# A helical minibinder against a bacterial DNA-binding protein

The surface covered by the binder has two parts. One is a helical stretch near the target's N-terminus, where leucines lie among charged side chains. The other is a group of loops that present hydrophobic side chains and exposed backbone. The target is a bacterial DNA-binding protein, possibly a single domain of it, and the binder is a helical miniprotein of 92 residues.

Target sequence: MADTAKISDLLEALDRLSPRIPVQIDLWSVREIAAYLKRSDAVVRDRIVAIPDFPPAIRLPTASGIGRGQPLWKARDVIAWAENYQERD

Starting binder sequence: SLAELVIERMKEAAAKAKSKDEMAYGIFEALQVPEILREIYENSPTIRKRADQIKEKFGDELSLEEAVGVVLYQIFSEASLEQLQEFLAMLQ

Predicted structure:
Amino acid sequence: MADTAKISDLLEALDRLSPRIPVQIDLWSVREIAAYLKRSDAVVRDRIVAIPDFPPAIRLPTASGIGRGQPLWKARDVIAWAENYQERD
Amino acid sequence: SLAELVIERMKEAAAKAKSKDEMAYGIFEALQVPEILREIYENSPTIRKRADQIKEKFGDELSLEEAVGVVLYQIFSEASLEQLQEFLAMLQ
């Protein structure tokens, strides 16, 4: 039997927290990183995301628990990384 | 119950965490249960709106539950330690 009181507590806690977090929802896949850097998807996937100082990927657990989710990156982290390289040039 | 198990897992992960980021990830990970994610989508207006935006952007690349997961990840990862502790305190 589901415990409706406990799920209600969780939902209330989330409703109090979530509006207070100004969340950036712009996440990028390899495709979007490739478009931003003007490189091929393959170069991004195989070379660029493997660079040691490239931002870490967000790999979400799947809801089913099978496999790993799509890798995504915060756009602001990729932009900051790229701008650091521009400054070095 | 499922909700009790999830809340217990969140509290256990938070108690073992050695940093704000580890606590946030542990709370997020405990919530990755399909029935709980659906309840959140159906009953939390802020999370639903943000999940709809994620799902619209990614289409078939993400399920609706994964889109809710993305939103939860963003919220908990950007929350302060104080905000995470307040969140947990509401879960008796």

All structures and binding effects here are model predictions, and experiments might show otherwise.

At the start, binder Ile40, Ile47, Ile75, Phe76 and Phe87 cover the patch around target Leu14 and Leu17, while binder Phe58, Val70 and Tyr73 rest on the loops. Each step mutates the reference, meaning the best design so far.

## Polar rim and binder loops

Step 1 is Glu78→Asn, and the predicted effect is positive. In binder helix 5, the glutamate lies against target Ile21, whereas the asparagine forms a hydrogen bond to the backbone of target Pro22. A short, neutral amide can donate to a backbone carbonyl as a carboxylate cannot, which may explain the gain. Binder Arg50 and Ile54 also pick up contacts with target Ile25. This design becomes the reference.

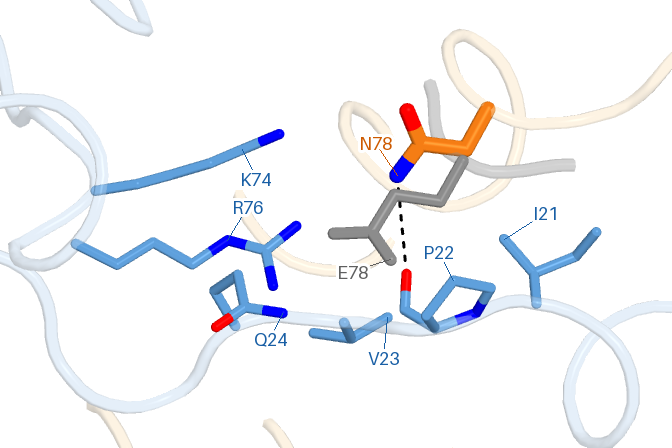
Glu78→Asn near target Ile21, Pro22 and Val23, with the old side chain in gray, the new one in orange and target residues in blue. Only one of the repeated predictions is pictured each time, with dashes for its possible hydrogen bonds; the text goes by what most predictions agree on, which may be fewer bonds.

Step 2, Leu91→Met, is predicted to be harmless, with no gain either. Both side chains sit at the binder's tail against target Asp9 and Leu10, so this spot seems to accept either flexible or branched hydrophobic cover. Binder Phe76 loses touch with target Leu14 at no evident cost. Leu91 stays.

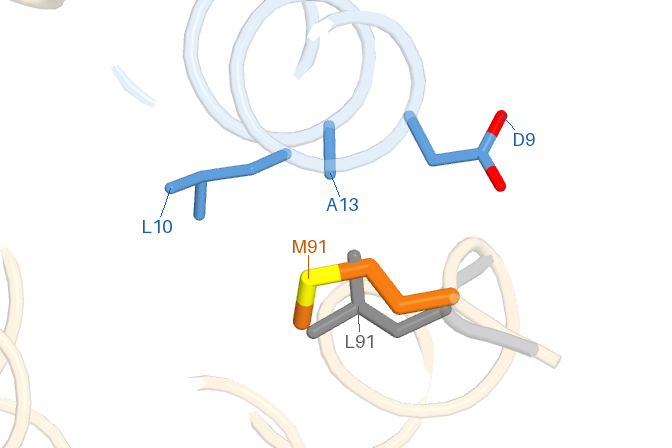
Leu91→Met beside target Asp9, Leu10 and Ala13.

Glu86→Leu, in step 3, brings a large predicted loss. From binder helix 6, the glutamate forms salt bridges with target Arg16 and Arg20, while leucine finds no lasting partner. The likely cause is the removal of a negative charge facing this basic patch. A new hydrogen bond from binder Glu61 to target Ser29 does not make up the difference, and Glu86 is retained.

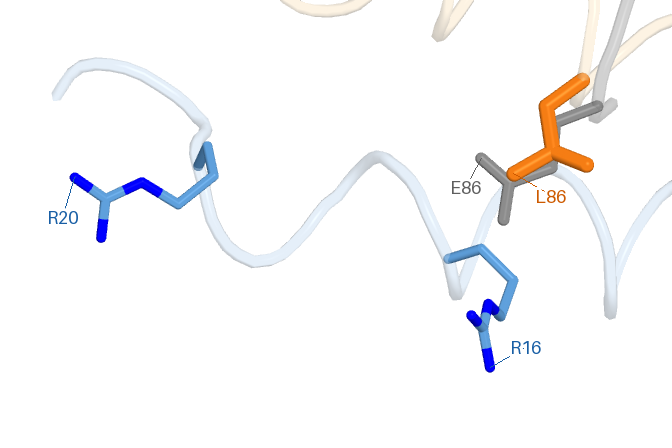
Glu86→Leu with target Arg16 and Arg20.

Step 4 makes Asp60→Glu, and the predicted effect is neutral. Neither acid makes a persistent contact with the target from this binder loop, so an extra methylene with the same charge has little to alter. The reference is unchanged.

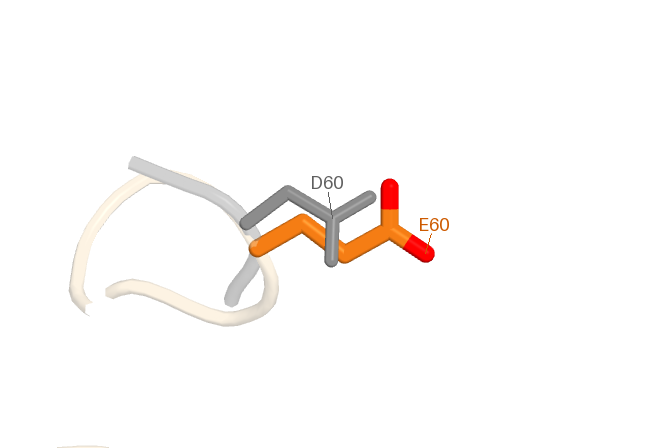
Asp60→Glu, with no target residue near enough to be drawn.

## Across the target's loops and N-terminus

In step 5, Arg50→Ile gives neither a predicted gain nor a loss. The arginine, in binder helix 4, hydrogen-bonds to the backbone of target Ser18 and Ile21 and lies along target Val23 and Ile25. Isoleucine keeps only the Val23 contact. Perhaps those hydrogen bonds do little more than repay the cost of taking a charged group out of water. Arg50 remains.

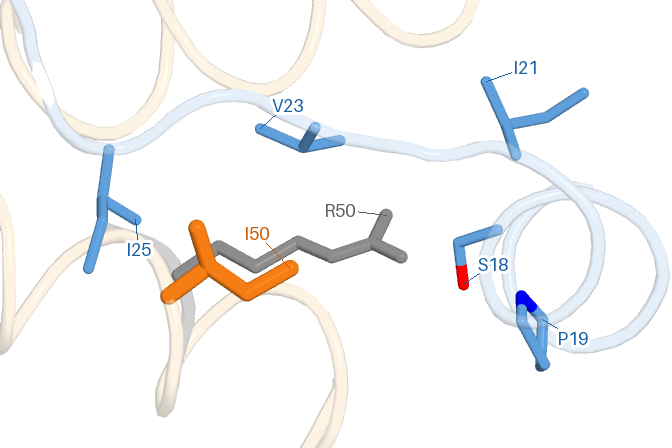
Arg50→Ile near target Ser18, Ile21, Val23 and Ile25.

Step 6, Ile54→Met/Val70→Ile, is predicted to be harmful. Methionine in binder helix 4 touches target Ile25 and Leu27, as the original residue does. In helix 5, Ile70 keeps valine's contact with target Leu60 but loses target Ile58. Binder Lys57 also gives up its hydrogen bond to the backbone of target Leu27. The new shapes may disturb a close fit, though neither mutation can be blamed alone. Both are dropped.

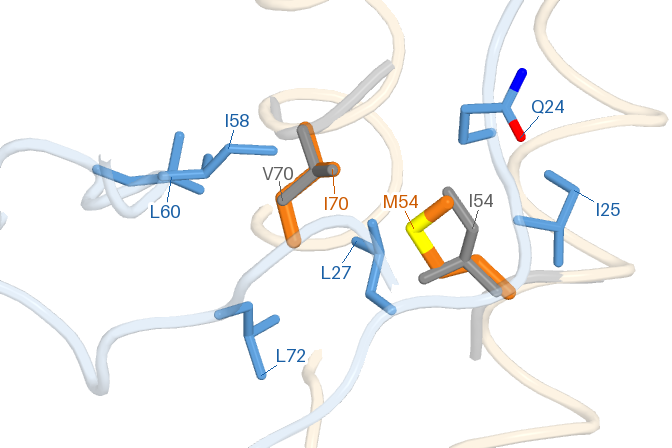
Ile54→Met/Val70→Ile among target Ile25, Leu27, Ile58 and Leu60.

For Gln53→Trp/Lys57→Phe, step 7, the predicted effect is strongly negative. Both sites are in binder helix 4. Tryptophan keeps glutamine's contact with target Ile25 and adds target Gln24. Phenylalanine also reaches Ile25, but it cannot reproduce the lysine's salt bridge to target Asp26 or its hydrogen bond to the target's Leu27 backbone. Binder Glu61, meanwhile, ends up near the like-charged target Glu32. Aromatic bulk appears to be a poor exchange for the polar links, and the pair is discarded.

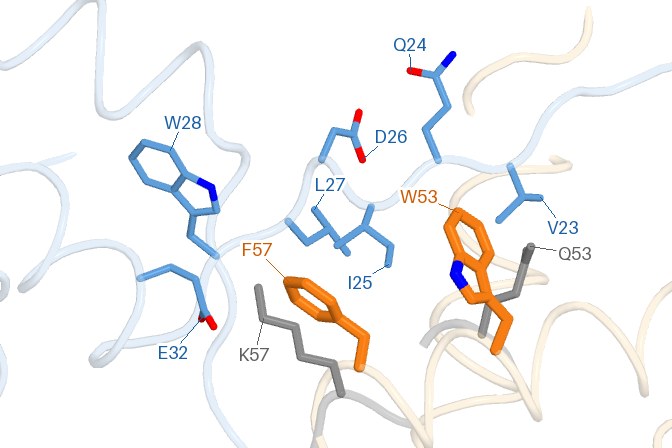
Gln53→Trp/Lys57→Phe with target Gln24, Ile25, Asp26, Leu27 and Glu32.

Step 8 combines Lys57→Ile/Val70→Phe and gives a large predicted loss. Ile57 rests on target Ile25, with both of the lysine's polar links gone. Phe70 touches target Leu27, Ile58 and Leu72 but leaves target Leu60, and binder Gln74 parts from target Ile58. The missing lysine is a suspect shared with step 7, although the ring at position 70 may also crowd the interface. Neither mutation is kept.

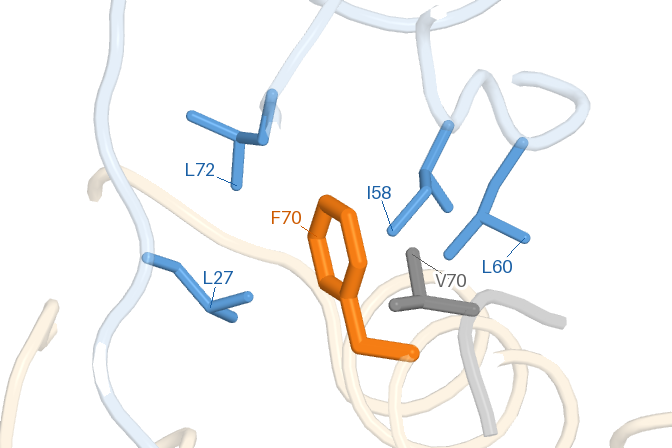
Val70→Phe among target Leu27, Ile58, Leu60 and Leu72.

Ala3→Thr/Leu72→Phe, step 9, is predicted to be very harmful. Locally, both residues add something. Threonine in binder helix 1 makes an extra hydrogen bond to target Asp3, and phenylalanine in helix 5 settles on target Leu14, which the leucine only grazes. Elsewhere, however, binder Ile7, Phe28 and Leu31 lose their respective contacts with target Lys6, Pro61 and Leu10. One reading is that the added bulk shifts the binder's first two helices. The reference stands.

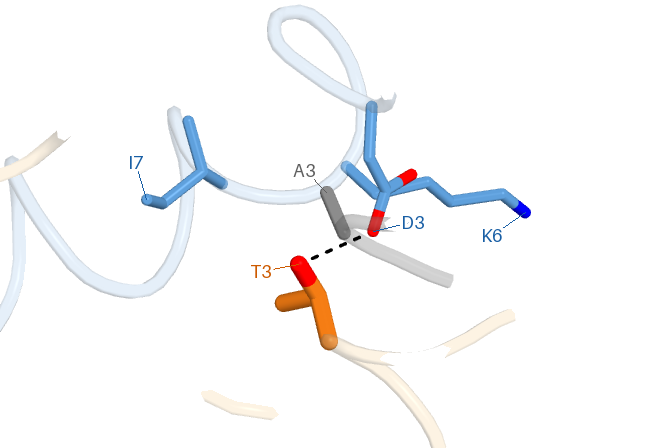
Ala3→Thr beside target Asp3, Lys6 and Ile7.

Step 10 is Ile54→Phe/Lys57→Ile, with a negative predicted effect. The ring at position 54 adds target Val23 to the existing contacts with target Ile25 and Leu27, while Ile57 only brushes Ile25. Wider hydrophobic cover again seems unable to replace the lysine's salt bridge and hydrogen bond. The loss is smaller than in step 8, which shares Lys57→Ile, so the accompanying mutation matters too. This pair is set aside.

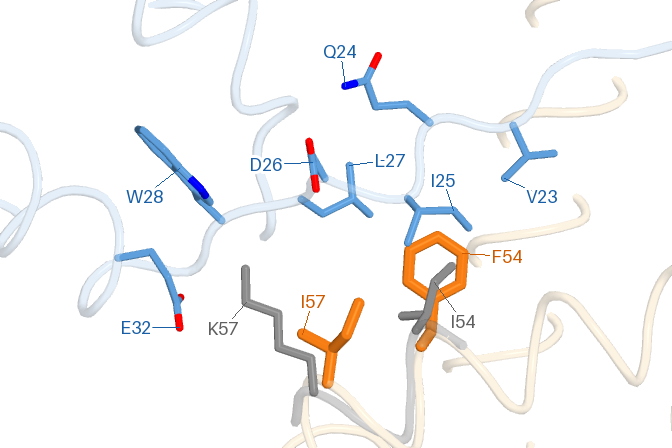
Ile54→Phe/Lys57→Ile along target Val23, Ile25, Asp26 and Leu27.

## Edges of the target's helical face

In step 11, Gly69→Ala/Met90→Arg is predicted to make no real difference. Alanine in binder helix 5 turns a marginal contact with target Leu60 into a fuller one. In helix 6, arginine keeps methionine's contacts with target Ala13 and Arg16, loses target Glu12, and brings positive charge close to Arg16. A packing benefit might cancel a repulsion, or both might be negligible. Neither mutation is carried forward.

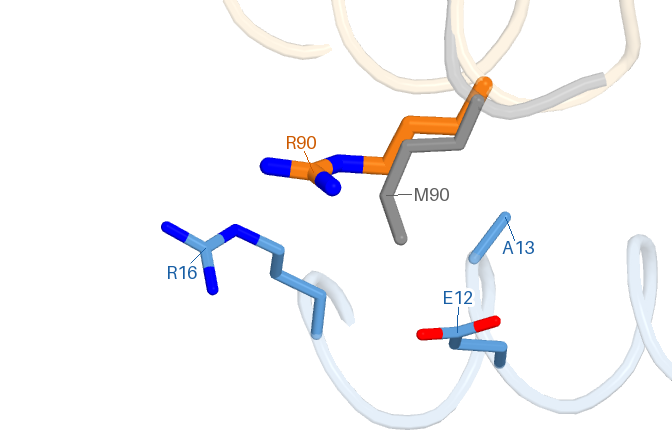
Met90→Arg facing target Glu12, Ala13 and Arg16.

Step 12, Ile36→Val/Ser44→His, produces a large predicted loss. Shortening residue 36 in binder helix 3 removes a faint contact with target Ile7. Ser44, in the following loop, hydrogen-bonds to target Asp15, whereas histidine bonds to that residue's backbone and presses against both it and target Leu11. Binder Ile47 and Arg50 both lose their hold on target Ser18. This suggests that histidine displaces the start of helix 4, though the valine's share is unknown. Ile36 and Ser44 stay.

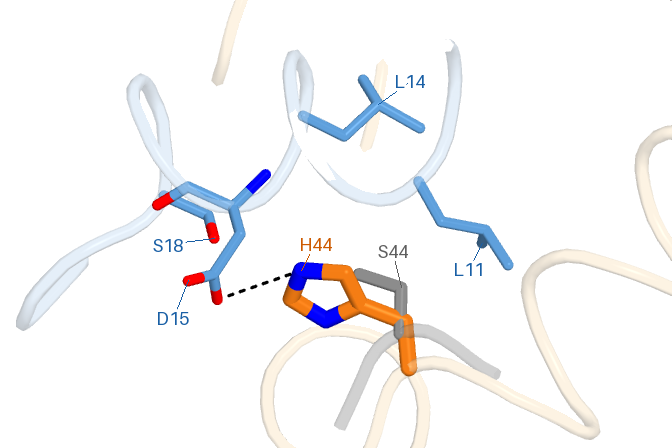
Ser44→His with target Leu11, Leu14, Asp15 and Ser18.

## Binder helices 2 and 5 and their neighbours

Glu66→Met, step 13, is predicted to be harmless but no more than that. The glutamate in binder helix 5 already lies on target Leu60, and methionine keeps this contact while reaching target Gly67. A long side chain seems to serve here with or without a charge. The reference keeps Glu66.

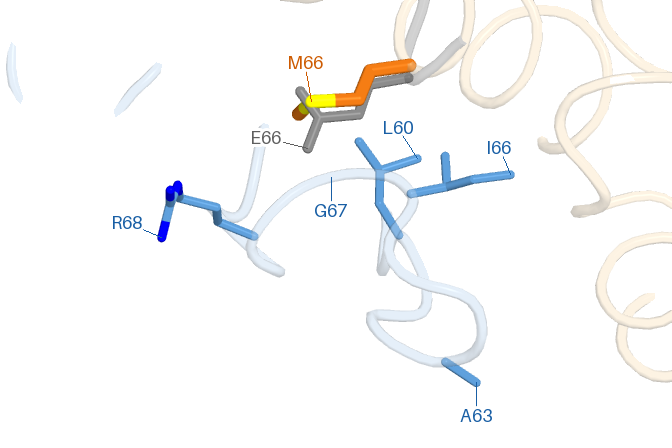
Glu66→Met near target Leu60, Ile66 and Gly67.

Step 14 makes Glu29→Arg/Ile54→Tyr, and the predicted effect is negative. Arginine in binder helix 2 lies against target Pro61, which the glutamate hardly reaches. Tyrosine retains target Ile25 and Leu27, adds target Val23 and hydrogen-bonds to the backbone of target Gln24. These richer contacts do not explain the loss. Binder Lys57 does separate from target Glu32, but that also happens in the neutral steps 5 and 11. Both mutations are left behind.

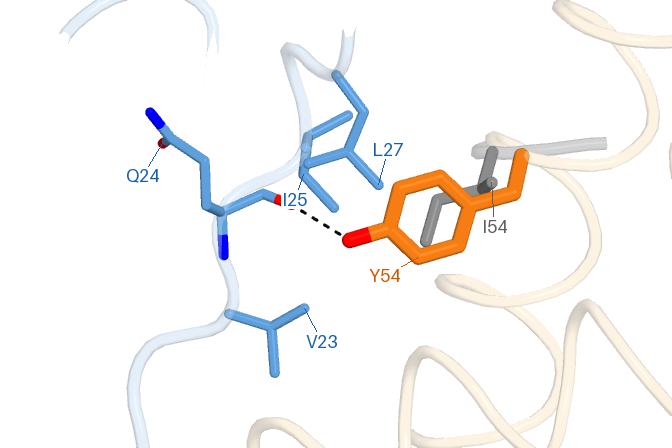
Ile54→Tyr against target Val23, Gln24, Ile25 and Leu27.

With Leu31→Tyr/Tyr73→Trp, step 15 shows a predicted loss. Tyr31 in binder helix 2 keeps the contact with target Leu10, bonds to its backbone and extends to target Leu14. Trp73 in helix 5 meets target Ile58, as the original tyrosine does. Contacts from helix 1 rearrange, with binder Glu4 and Ile7 leaving target Lys6. As in step 9, extra bulk near target Leu14 may unsettle that helix, but the tryptophan cannot be ruled out. The pair is not adopted.

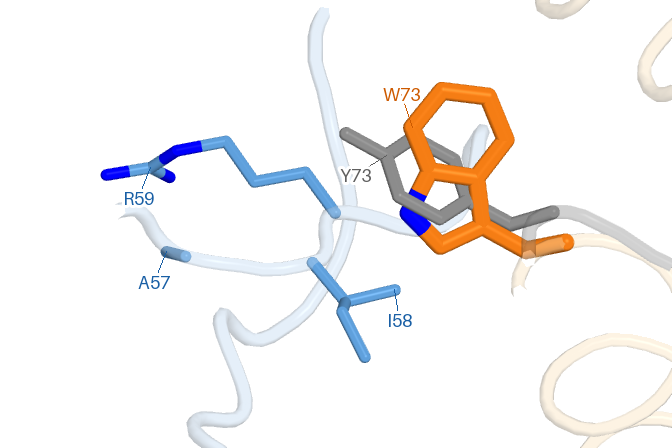
Tyr73→Trp beside target Ala57, Ile58 and Arg59.

## The loop after binder helix 2, and helix 6

Step 16, Gln32→Met/Met90→Gln, is predicted to be helpful. Glutamine in the binder loop touches only target Pro61, whereas Met32 spreads over target Leu60, Pro61 and Ile66. Binder Pro34, Leu37 and Glu66 also close around target Ile66. In helix 6, Gln90 keeps target Ala13 and lets go of target Glu12 and Arg16. The new hydrophobic cluster is a plausible source of the gain, but neither mutation is tested alone. Both enter the reference, alongside Asn78.

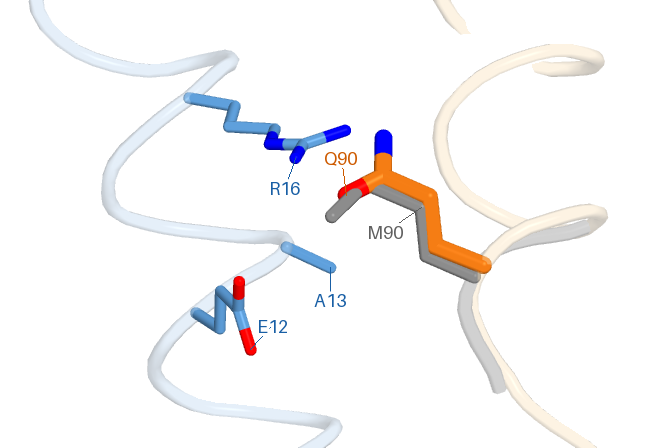
Met90→Gln facing target Glu12, Ala13 and Arg16.

In step 17, Glu86→Asp has a negative predicted effect. The glutamate in binder helix 6 forms a salt bridge with target Arg20, while aspartate holds no stable contact. The charge is the same, so the side chain is probably too short to span the gap. Together with step 3, this suggests that the position needs both charge and reach. Glu86 is kept.

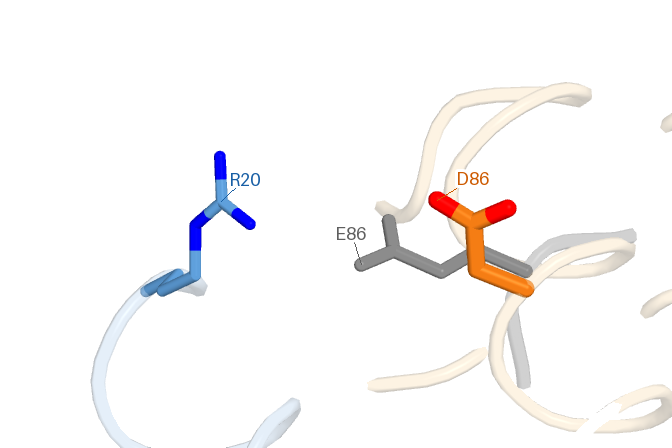
Glu86→Asp with target Arg20.

## The whole interface

The best design is the one from step 16. It carries Gln32→Met/Glu78→Asn/Met90→Gln and represents a large predicted gain over the start, with an interface that is modelled with confidence.

Final binder sequence: SLAELVIERMKEAAAKAKSKDEMAYGIFEALMVPEILREIYENSPTIRKRADQIKEKFGDELSLEEAVGVVLYQIFSNASLEQLQEFLAQLQ

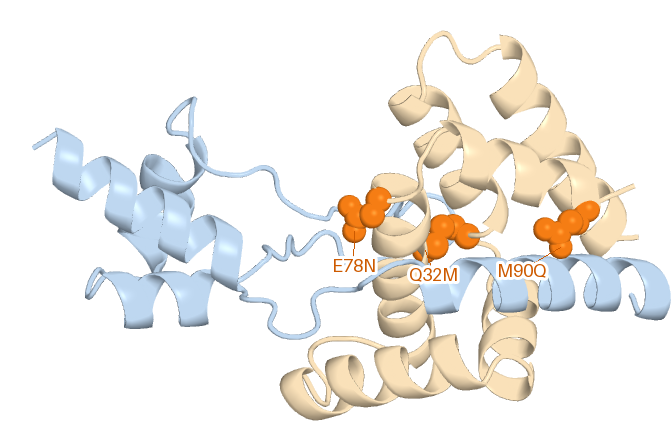
The whole final complex, with the target in pale blue, the binder in pale orange and the side chains that differ from the start as orange spheres.

The predictions favor a hydrophobic centre that fits without added bulk. Binder Ile40, Ile47, Ile75, Phe76 and Phe87 cover the target's helical leucines, although their role is inferred from contacts alone. Binder Ile54, Phe58 and Val70 cover the loops around target Ile25, Leu27 and Ile58. Every replacement of Ile54 or Val70 comes with a predicted loss, always in a pair of mutations, so these compact, branched side chains are the safer choice.

Around that centre, the predictions favor polar residues of the right length: glutamate at binder position 86 for target Arg20, lysine at 57 for target Asp26 and the Leu27 backbone, and probably a small serine at 44 for target Asp15. Asparagine is preferred to glutamate at 78, even though its hydrogen bond to target Pro22 does not persist in the final model. Methionine at 32, against target Leu60, Pro61 and Ile66, is favored together with glutamine at 90. Binder positions 50, 60, 66 and 91 tolerate the substitutions tried.

The changes to avoid, on these predictions, are removing or shortening the acid at binder position 86, trading Lys57 for a hydrophobic residue, and introducing large rings into the packed interface, where new local contacts often come with lost ones elsewhere.